User: The target is a winged helix-turn-helix transcriptional regulator from a candidate division KSB1 bacterium. What is the site like?

Target: MTTIHKGSDFKAAVFKALAHPNRLRILAALRAGEKCNCELGPLLELEQSNLSRHLLTLAEAGLVSARREGVRLIYRVTDPSVFALIDRAGVMIKKAFAQRAELLEIL

Starting antibody Fv: VH: QVQLVQSGAEVKKPGSSVKVSCKASGGTFSRSAISWVRQAPGQGLEWMGGIGSTSGKANYAQKFQGRVTITADESTSTAYMELSSLRSEDTAVYYCARENETTFLAMDIWGQGTMVTVSS VL: DIQMTQSPSTLSASVGDRVTITCRASRDILSLLAWYQQKPGKAPKLLIYLASRLQSGVPSRFSGSGSGTEFTLTISSLQPDDFATYYCQQNNDGGILTFGGGTKVEIK

Predicted complex (target, then binder):
Amino acid sequence: MTTIHKGSDFKAAVFKALAHPNRLRILAALRAGEKCNCELGPLLELEQSNLSRHLLTLAEAGLVSARREGVRLIYRVTDPSVFALIDRAGVMIKKAFAQRAELLEIL
Amino acid sequence: QVQLVQSGAEVKKPGSSVKVSCKASGGTFSRSAISWVRQAPGQGLEWMGGIGSTSGKANYAQKFQGRVTITADESTSTAYMELSSLRSEDTAVYYCARENETTFLAMDIWGQGTMVTVSS
Amino acid sequence: DIQMTQSPSTLSASVGDRVTITCRASRDILSLLAWYQQKPGKAPKLLIYLASRLQSGVPSRFSGSGSGTEFTLTISSLQPDDFATYYCQQNNDGGILTFGGGTKVEIK
Repeated sequence: MTTIHKGSDFKAAVFKALAHPNRLRILAALRAGEKCNCELGPLLELEQSNLSRHLLTLAEAGLVSARREGVRLIYRVTDPSVFALIDRAGVMIKKAFAQRAELLEIL
Repeated sequence: QVQLVQSGAEVKKPGSSVKVSCKASGGTFSRSAISWVRQAPGQGLEWMGGIGSTSGKANYAQKFQGRVTITADESTSTAYMELSSLRSEDTAVYYCARENETTFLAMDIWGQGTMVTVSS
Repeated sequence: DIQMTQSPSTLSASVGDRVTITCRASRDILSLLAWYQQKPGKAPKLLIYLASRLQSGVPSRFSGSGSGTEFTLTISSLQPDDFATYYCQQNNDGGILTFGGGTKVEIK
């Protein structure tokens, strides 16, 4: 029986889905627009079965959506605001490295 | 808020064709696919085929290939299913259903169903 | 085509019972599995998508689990409104969708 998750559990599910380099690469590839799995695999150098499991992990967290066009599945990012989250992590990382670089200069 | 409204019941003779319509009311089915599913009396659900709203490309279950044609008119938000060469075994309720992007292609909205009776 | 086998085809149960319905795919469908409820004379209603995600407005006594080829729908405490027929449906077959044969849940 599934219990209702608290707000922290919902946030944790999103961050778990983002916590893989290939899933971040998938989102980056979808940033400019939707793509079919046939485009994503070669672009990211991922085998189709591996790509499919990553896409479903993202989908289960509500981060990607799919529609059917004939026999093709077309993927897109559900809410582009996920990129503000990802970009902000980059800012934090750059800030942390700048602080380390500053400390090393004192030596 | 979106509803799928289907055309009314039909009584047909063997060898004829039927065309059932499915109109989105209270919205559109853009970025959705529409599936057609039938159910013979006392039987289970059987997927017949579907059409993507953007491309207008249809695909069909092997069983119905060659007898079913699925089309859509984006301007009226209406999908159509035409089944030809009708037989008594085609007596069924015919449903249209929307495959939704956010439920990851699950059929989240169904039409009320259209009874098609094929009898001599 | 991927074959979907449901079991049991019919089950009898009482209000308050825990009910489990099984769906088996002939090939790997990952988590691309939905569950529907249908009452006589009515269109099917989506219960669960992605094997385990509850559709909006569906009571929390319904839950889904499984991946790959084996899936279950569970009703933790059967209510009078739950006597219906249940169908699973896969969509991991190159645009071809298939339903299971259905499981009728009847009052004991």

Expert: It spans a helical face, including Arg53, Leu56 and Glu60, and an arginine-rich hairpin from Ser65 to Arg76. Antibody residues are marked HC (heavy chain) or LC (light chain) and numbered sequentially along each; unmarked residues are the target's. All structures and outcomes are computed, with each effect drawn from comparing predicted interfaces rather than from measurement.

User: HC Arg31 salt-bridges Glu34 and packs on Arg67, while LC Leu32 rests on Leu56. How do HC Arg31 to Tyr and LC Leu32 to Asp look for binding?

Expert: Very poor: predicted binding deteriorates sharply. No reliable pose emerges. Losing the salt bridge or putting carboxylate against leucine could be responsible.

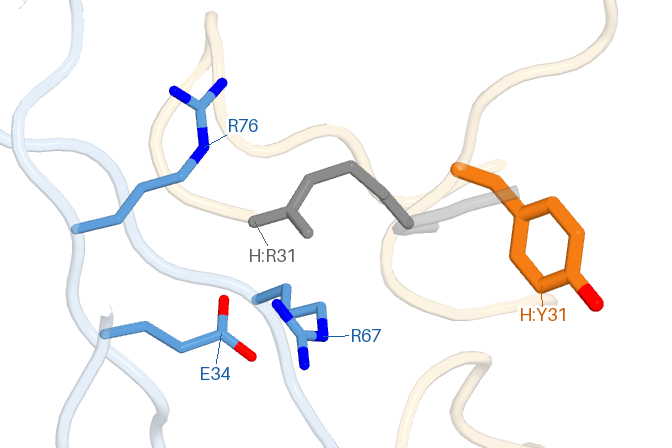
HC Arg31 to Tyr, overlaid on the starting pose near Glu34, Arg67 and Arg76, with the old side chain gray, the new orange and target residues blue. These views use one predicted model apiece and draw its polar contacts as dashes; the text counts only contacts that most of the models share.

User: HC Phe104 packs on Leu56, Ala59, Ser65, Ala66 and Tyr75; HC Leu105 lies along Ala66 to Arg68 and Leu73. Do HC Phe104 to Met and HC Leu105 to Phe make a better binder?

Expert: No, it is predicted to be much the same. Methionine keeps Leu56, Ala59 and Ala66, and phenylalanine keeps leucine's partners, suggesting some latitude in hydrophobic shape.

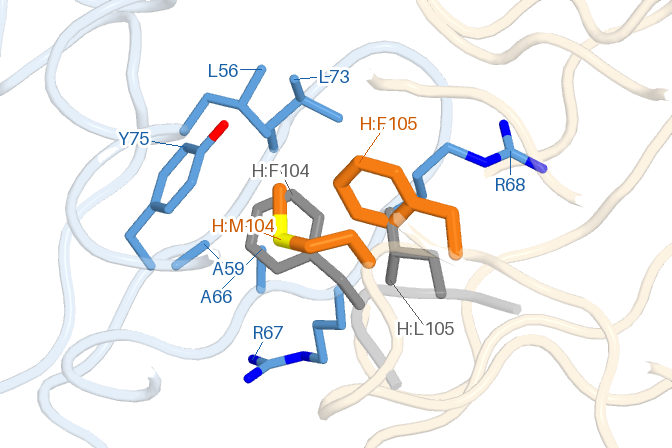
HC Phe104 to Met and HC Leu105 to Phe, with Leu56, Ala66 and Leu73.

User: HC Lys57 grazes Gly70, and LC Gly94 grazes Val71. Do HC Lys57 to Ala and LC Gly94 to Met leave binding unchanged?

Expert: No, predicted binding goes up, making this the current lead. Both positions remain peripheral, but LC Asp93 gains a hydrogen bond to Ser52 and packing on Leu73. The benefit may be indirect, and neither mutation is isolated.

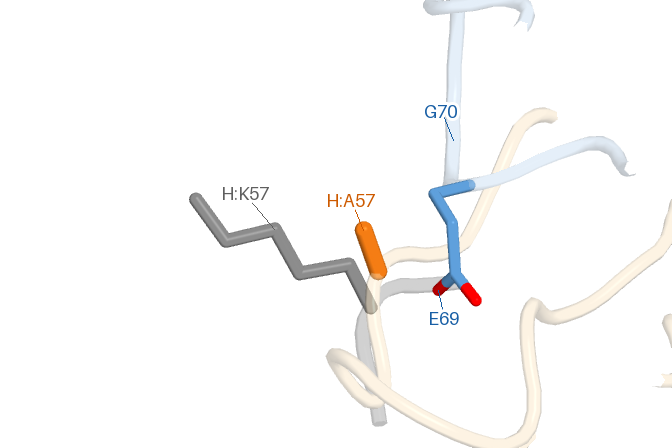
HC Lys57 to Ala beside Glu69 and Gly70.

User: HC Arg31 pairs with Glu34 and leans on Arg67. How would you classify binding with HC Arg31 to Lys?

Expert: Decreased, in the prediction. Lysine keeps the salt bridge but loses the Arg67 packing, and LC Asp93 loses its new contacts. Arginine's flat guanidinium probably offers more than charge alone.

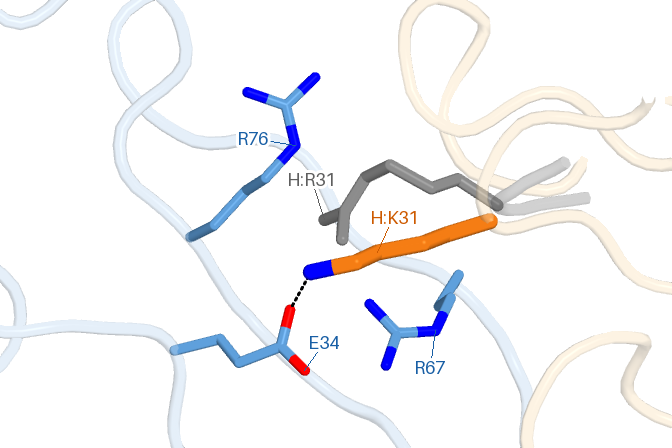
HC Arg31 to Lys among Glu34, Arg67 and Arg76.

User: HC Thr102 only brushes Ser65. How does HC Thr102 to Arg look?

Expert: Unremarkable, with predicted binding about level. The arginine finds no lasting partner.

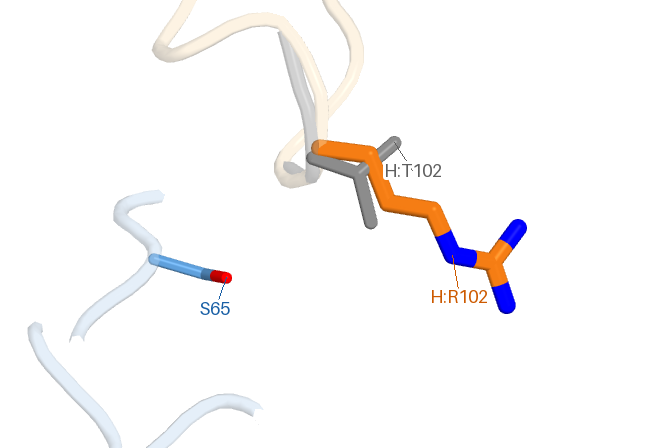
HC Thr102 to Arg near Ser65.

User: HC Leu105 packs on Ala66, Arg67 and Leu73, and LC Leu97 skims Arg68. Do HC Leu105 to Met and LC Leu97 to Tyr improve the binder?

Expert: No, its modelled binding is similar. Methionine adds packing on Arg68, which tyrosine also packs against and hydrogen-bonds. Why that brings no gain is unclear.

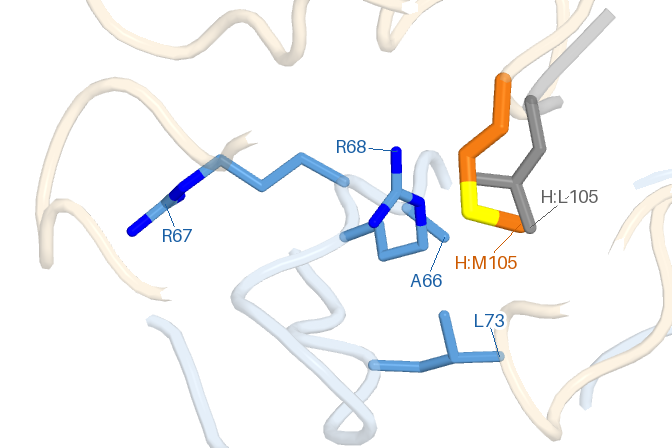
HC Leu105 to Met along Ala66, Arg67, Arg68 and Leu73.

User: With HC Leu105 still on that strand and LC Leu32 on Leu56, do HC Leu105 to Gln and LC Leu32 to Arg leave binding unchanged?

Expert: No, computed binding rises, and this becomes the current lead. Glutamine packs only on Ala66. Arginine keeps Leu56 and hydrogen-bonds Tyr75, while HC Asn59 gains a bond to Arg68. A long stem with a polar tip may suit the leucine and tyrosine, though the mutations come together.

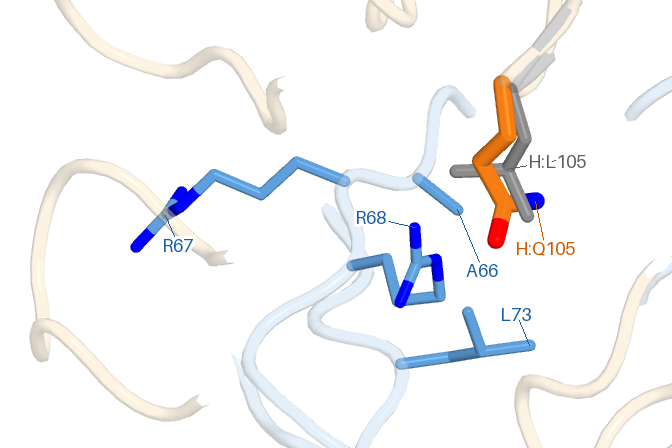
HC Leu105 to Gln beside Ala66, Arg67, Arg68 and Leu73.

User: HC Phe104 covers the patch around Leu56, Ala59 and Tyr75. Is binding increased, decreased or unchanged by HC Phe104 to Trp?

Expert: Essentially unchanged, as predicted. Tryptophan adds Val64 and HC Gln105 bonds to Ala66's backbone, but LC Arg32 loses Tyr75. These shifts may cancel.

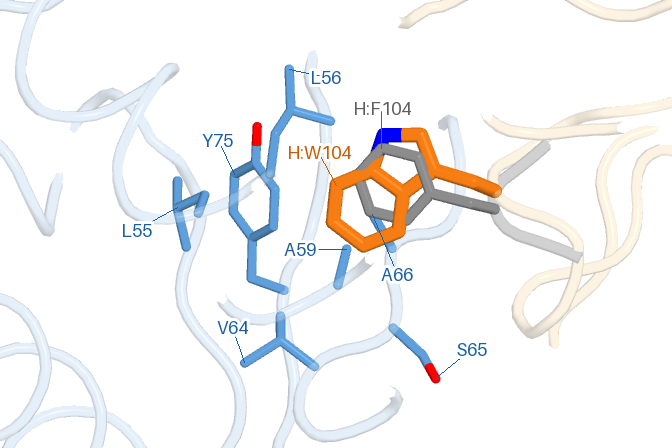
HC Phe104 to Trp among Leu56, Ala59, Val64 and Tyr75.

User: HC Gly52 sits at the edge of Arg68 and Glu69, and HC Gln105 packs on Ala66. How do HC Gly52 to Arg and HC Gln105 to Trp look?

Expert: Very poor, with far weaker predicted binding. The model finds no convincing pose. Either bulky replacement might crowd the hairpin.

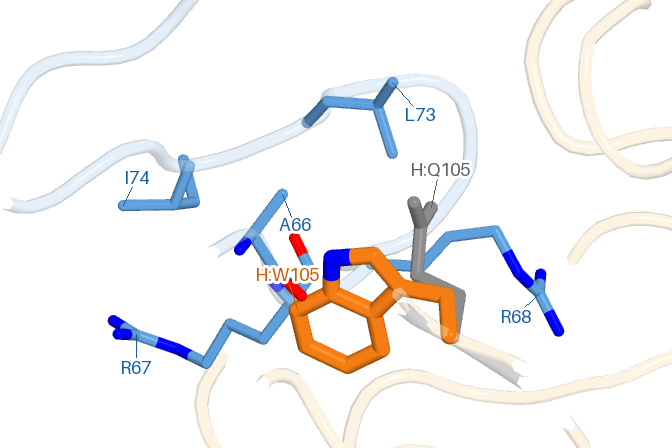
HC Gln105 to Trp, overlaid on the lead's pose near Ala66, Arg68 and Leu73.

User: HC Gly50 and LC Gly95 lightly touch Arg68, the latter also Gly70. Do HC Gly50 to Arg and LC Gly95 to Val make a better binder?

Expert: No, a far worse one by prediction. Again no dependable pose appears. The glycines may leave room for Arg68, and a neighboring arginine could repel it.

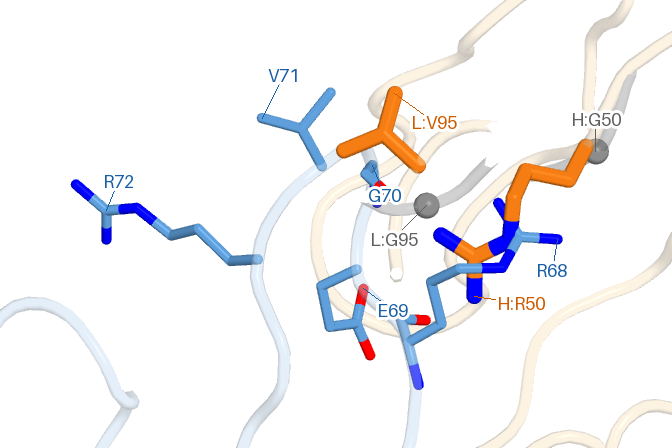
HC Gly50 to Arg and LC Gly95 to Val, overlaid on the lead's pose near Arg68 and Gly70.

User: HC Phe104 spans its patch, and LC Leu50 packs on Ala59 and Glu60. Does binding hold steady with HC Phe104 to Ile and LC Leu50 to Lys?

Expert: No, predicted binding drops steeply. Isoleucine retains only Ala59. Lysine bonds to Ala59's backbone and packs on Glu60, but LC Ser31 loses its Glu60 bond. Short, branched isoleucine may cover too little, though lysine could share the blame.

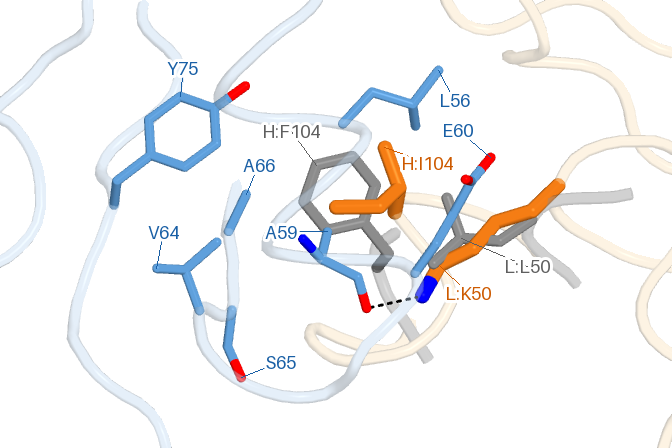
HC Phe104 to Ile and LC Leu50 to Lys, with Leu56, Ala59 and Glu60.

User: HC Glu99 salt-bridges Arg68. How would you classify HC Glu99 to Ile?

Expert: Predicted binding is decreased. Isoleucine packs on Arg68 but cannot balance its charge, and HC Arg31 loses its Glu34 bridge. New hydrogen bonds elsewhere apparently fail to compensate.

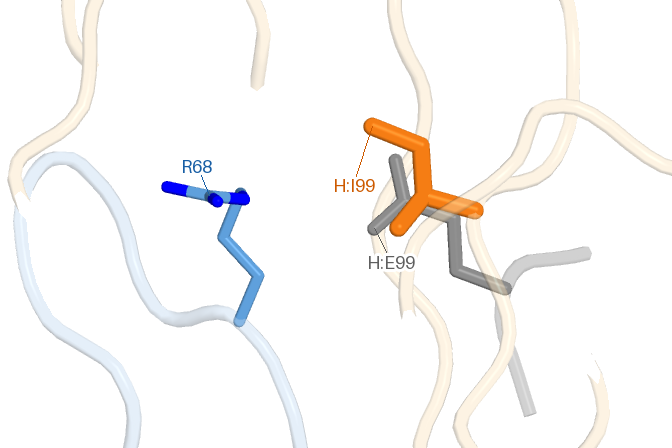
HC Glu99 to Ile beside Arg68.

User: HC Gln105 rests on Ala66, and LC Met94 grazes Val71. How do the reversions HC Gln105 to Leu and LC Met94 to Gly look?

Expert: Unremarkable: expected binding stays similar. Leucine regains Arg67, Arg68 and Leu73, and glycine still grazes Val71. Unless the reversions offset each other, the earlier gains may owe more to HC Ala57 and LC Arg32.

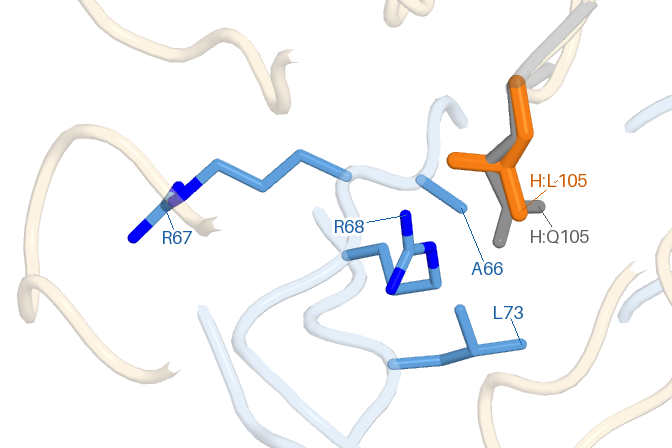
HC Gln105 to Leu along Ala66, Arg67, Arg68 and Leu73.

User: LC Ser31 hydrogen-bonds Glu60. Does LC Ser31 to Arg make a better binder?

Expert: Yes, a better predicted binder, now the current lead. Arginine salt-bridges Glu60 and packs on Leu56, probably serving both the charged and the greasy parts of this helix. HC Thr54 gains a bond to Arg67, while HC Phe104 trades Leu56 and Ala66 for Glu60.

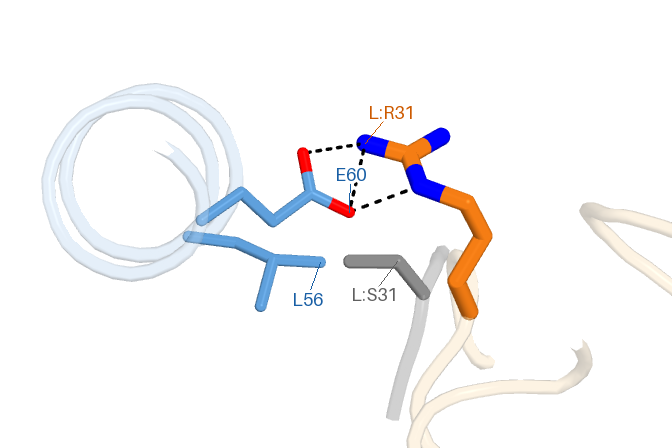
LC Ser31 to Arg with Leu56 and Glu60.

User: HC Thr54 hydrogen-bonds Arg67 and Glu69, while HC Thr102 has no steady partner. Do HC Thr54 to Ser and HC Thr102 to Arg leave binding unchanged?

Expert: Yes, roughly, in the prediction. Serine keeps only the backbone bond to Glu69, and arginine remains unpaired, so threonine's side-chain bonds seem dispensable.

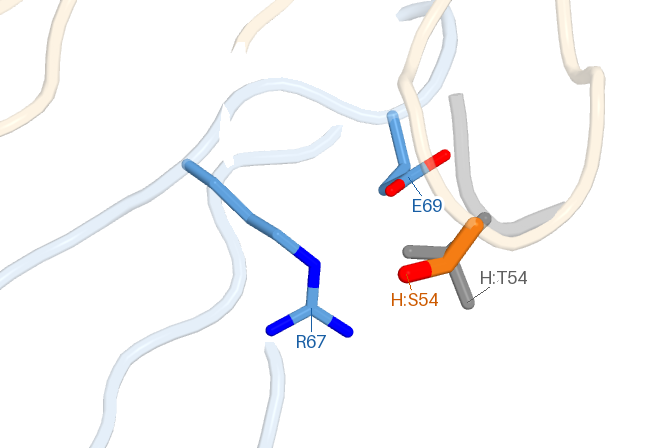
HC Thr54 to Ser beside Arg67 and Glu69.

User: Which design is best overall?

Expert: The one carrying HC Lys57 to Ala, HC Leu105 to Gln, LC Ser31 to Arg, LC Leu32 to Arg and LC Gly94 to Met. Its modelled interface is confident, and its predicted binding far exceeds the start's.

Final sequence: VH: QVQLVQSGAEVKKPGSSVKVSCKASGGTFSRSAISWVRQAPGQGLEWMGGIGSTSGAANYAQKFQGRVTITADESTSTAYMELSSLRSEDTAVYYCARENETTFQAMDIWGQGTMVTVSS VL: DIQMTQSPSTLSASVGDRVTITCRASRDILRRLAWYQQKPGKAPKLLIYLASRLQSGVPSRFSGSGSGTEFTLTISSLQPDDFATYYCQQNNDMGILTFGGGTKVEIK

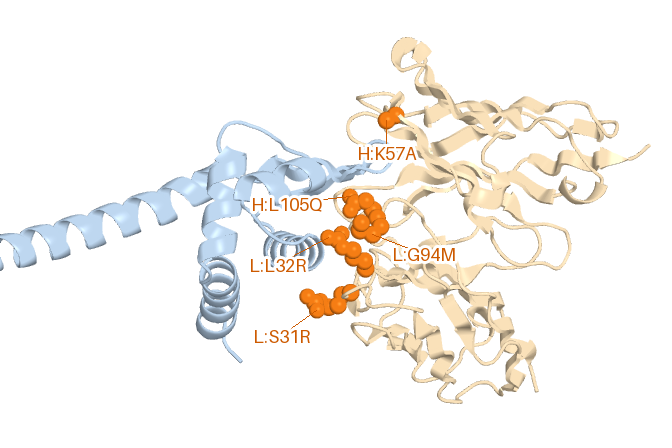
The final complex, with the target pale blue, the binder pale orange and mutated side chains as orange spheres.

User: What does this target want from a binder?

Expert: The predictions favor matched charges, best supported for LC Arg31 against Glu60, HC Glu99 against Arg68, and arginine over lysine at HC 31 against Glu34. LC Arg32 plausibly helps by reaching Tyr75. HC Glu101 with Arg76, LC Asp28 with Arg53, and LC Leu30 on Leu56 also carry the modelled interface, but are untested.

HC 104 accepts phenylalanine, tryptophan or methionine, HC 105 tolerates varied side chains, and HC 57 can be small. From paired mutations, the predictions tentatively advise against aspartate at LC 32, isoleucine at HC 104 with lysine at LC 50, and bulk replacing the glycines at HC 50, HC 52 and LC 95.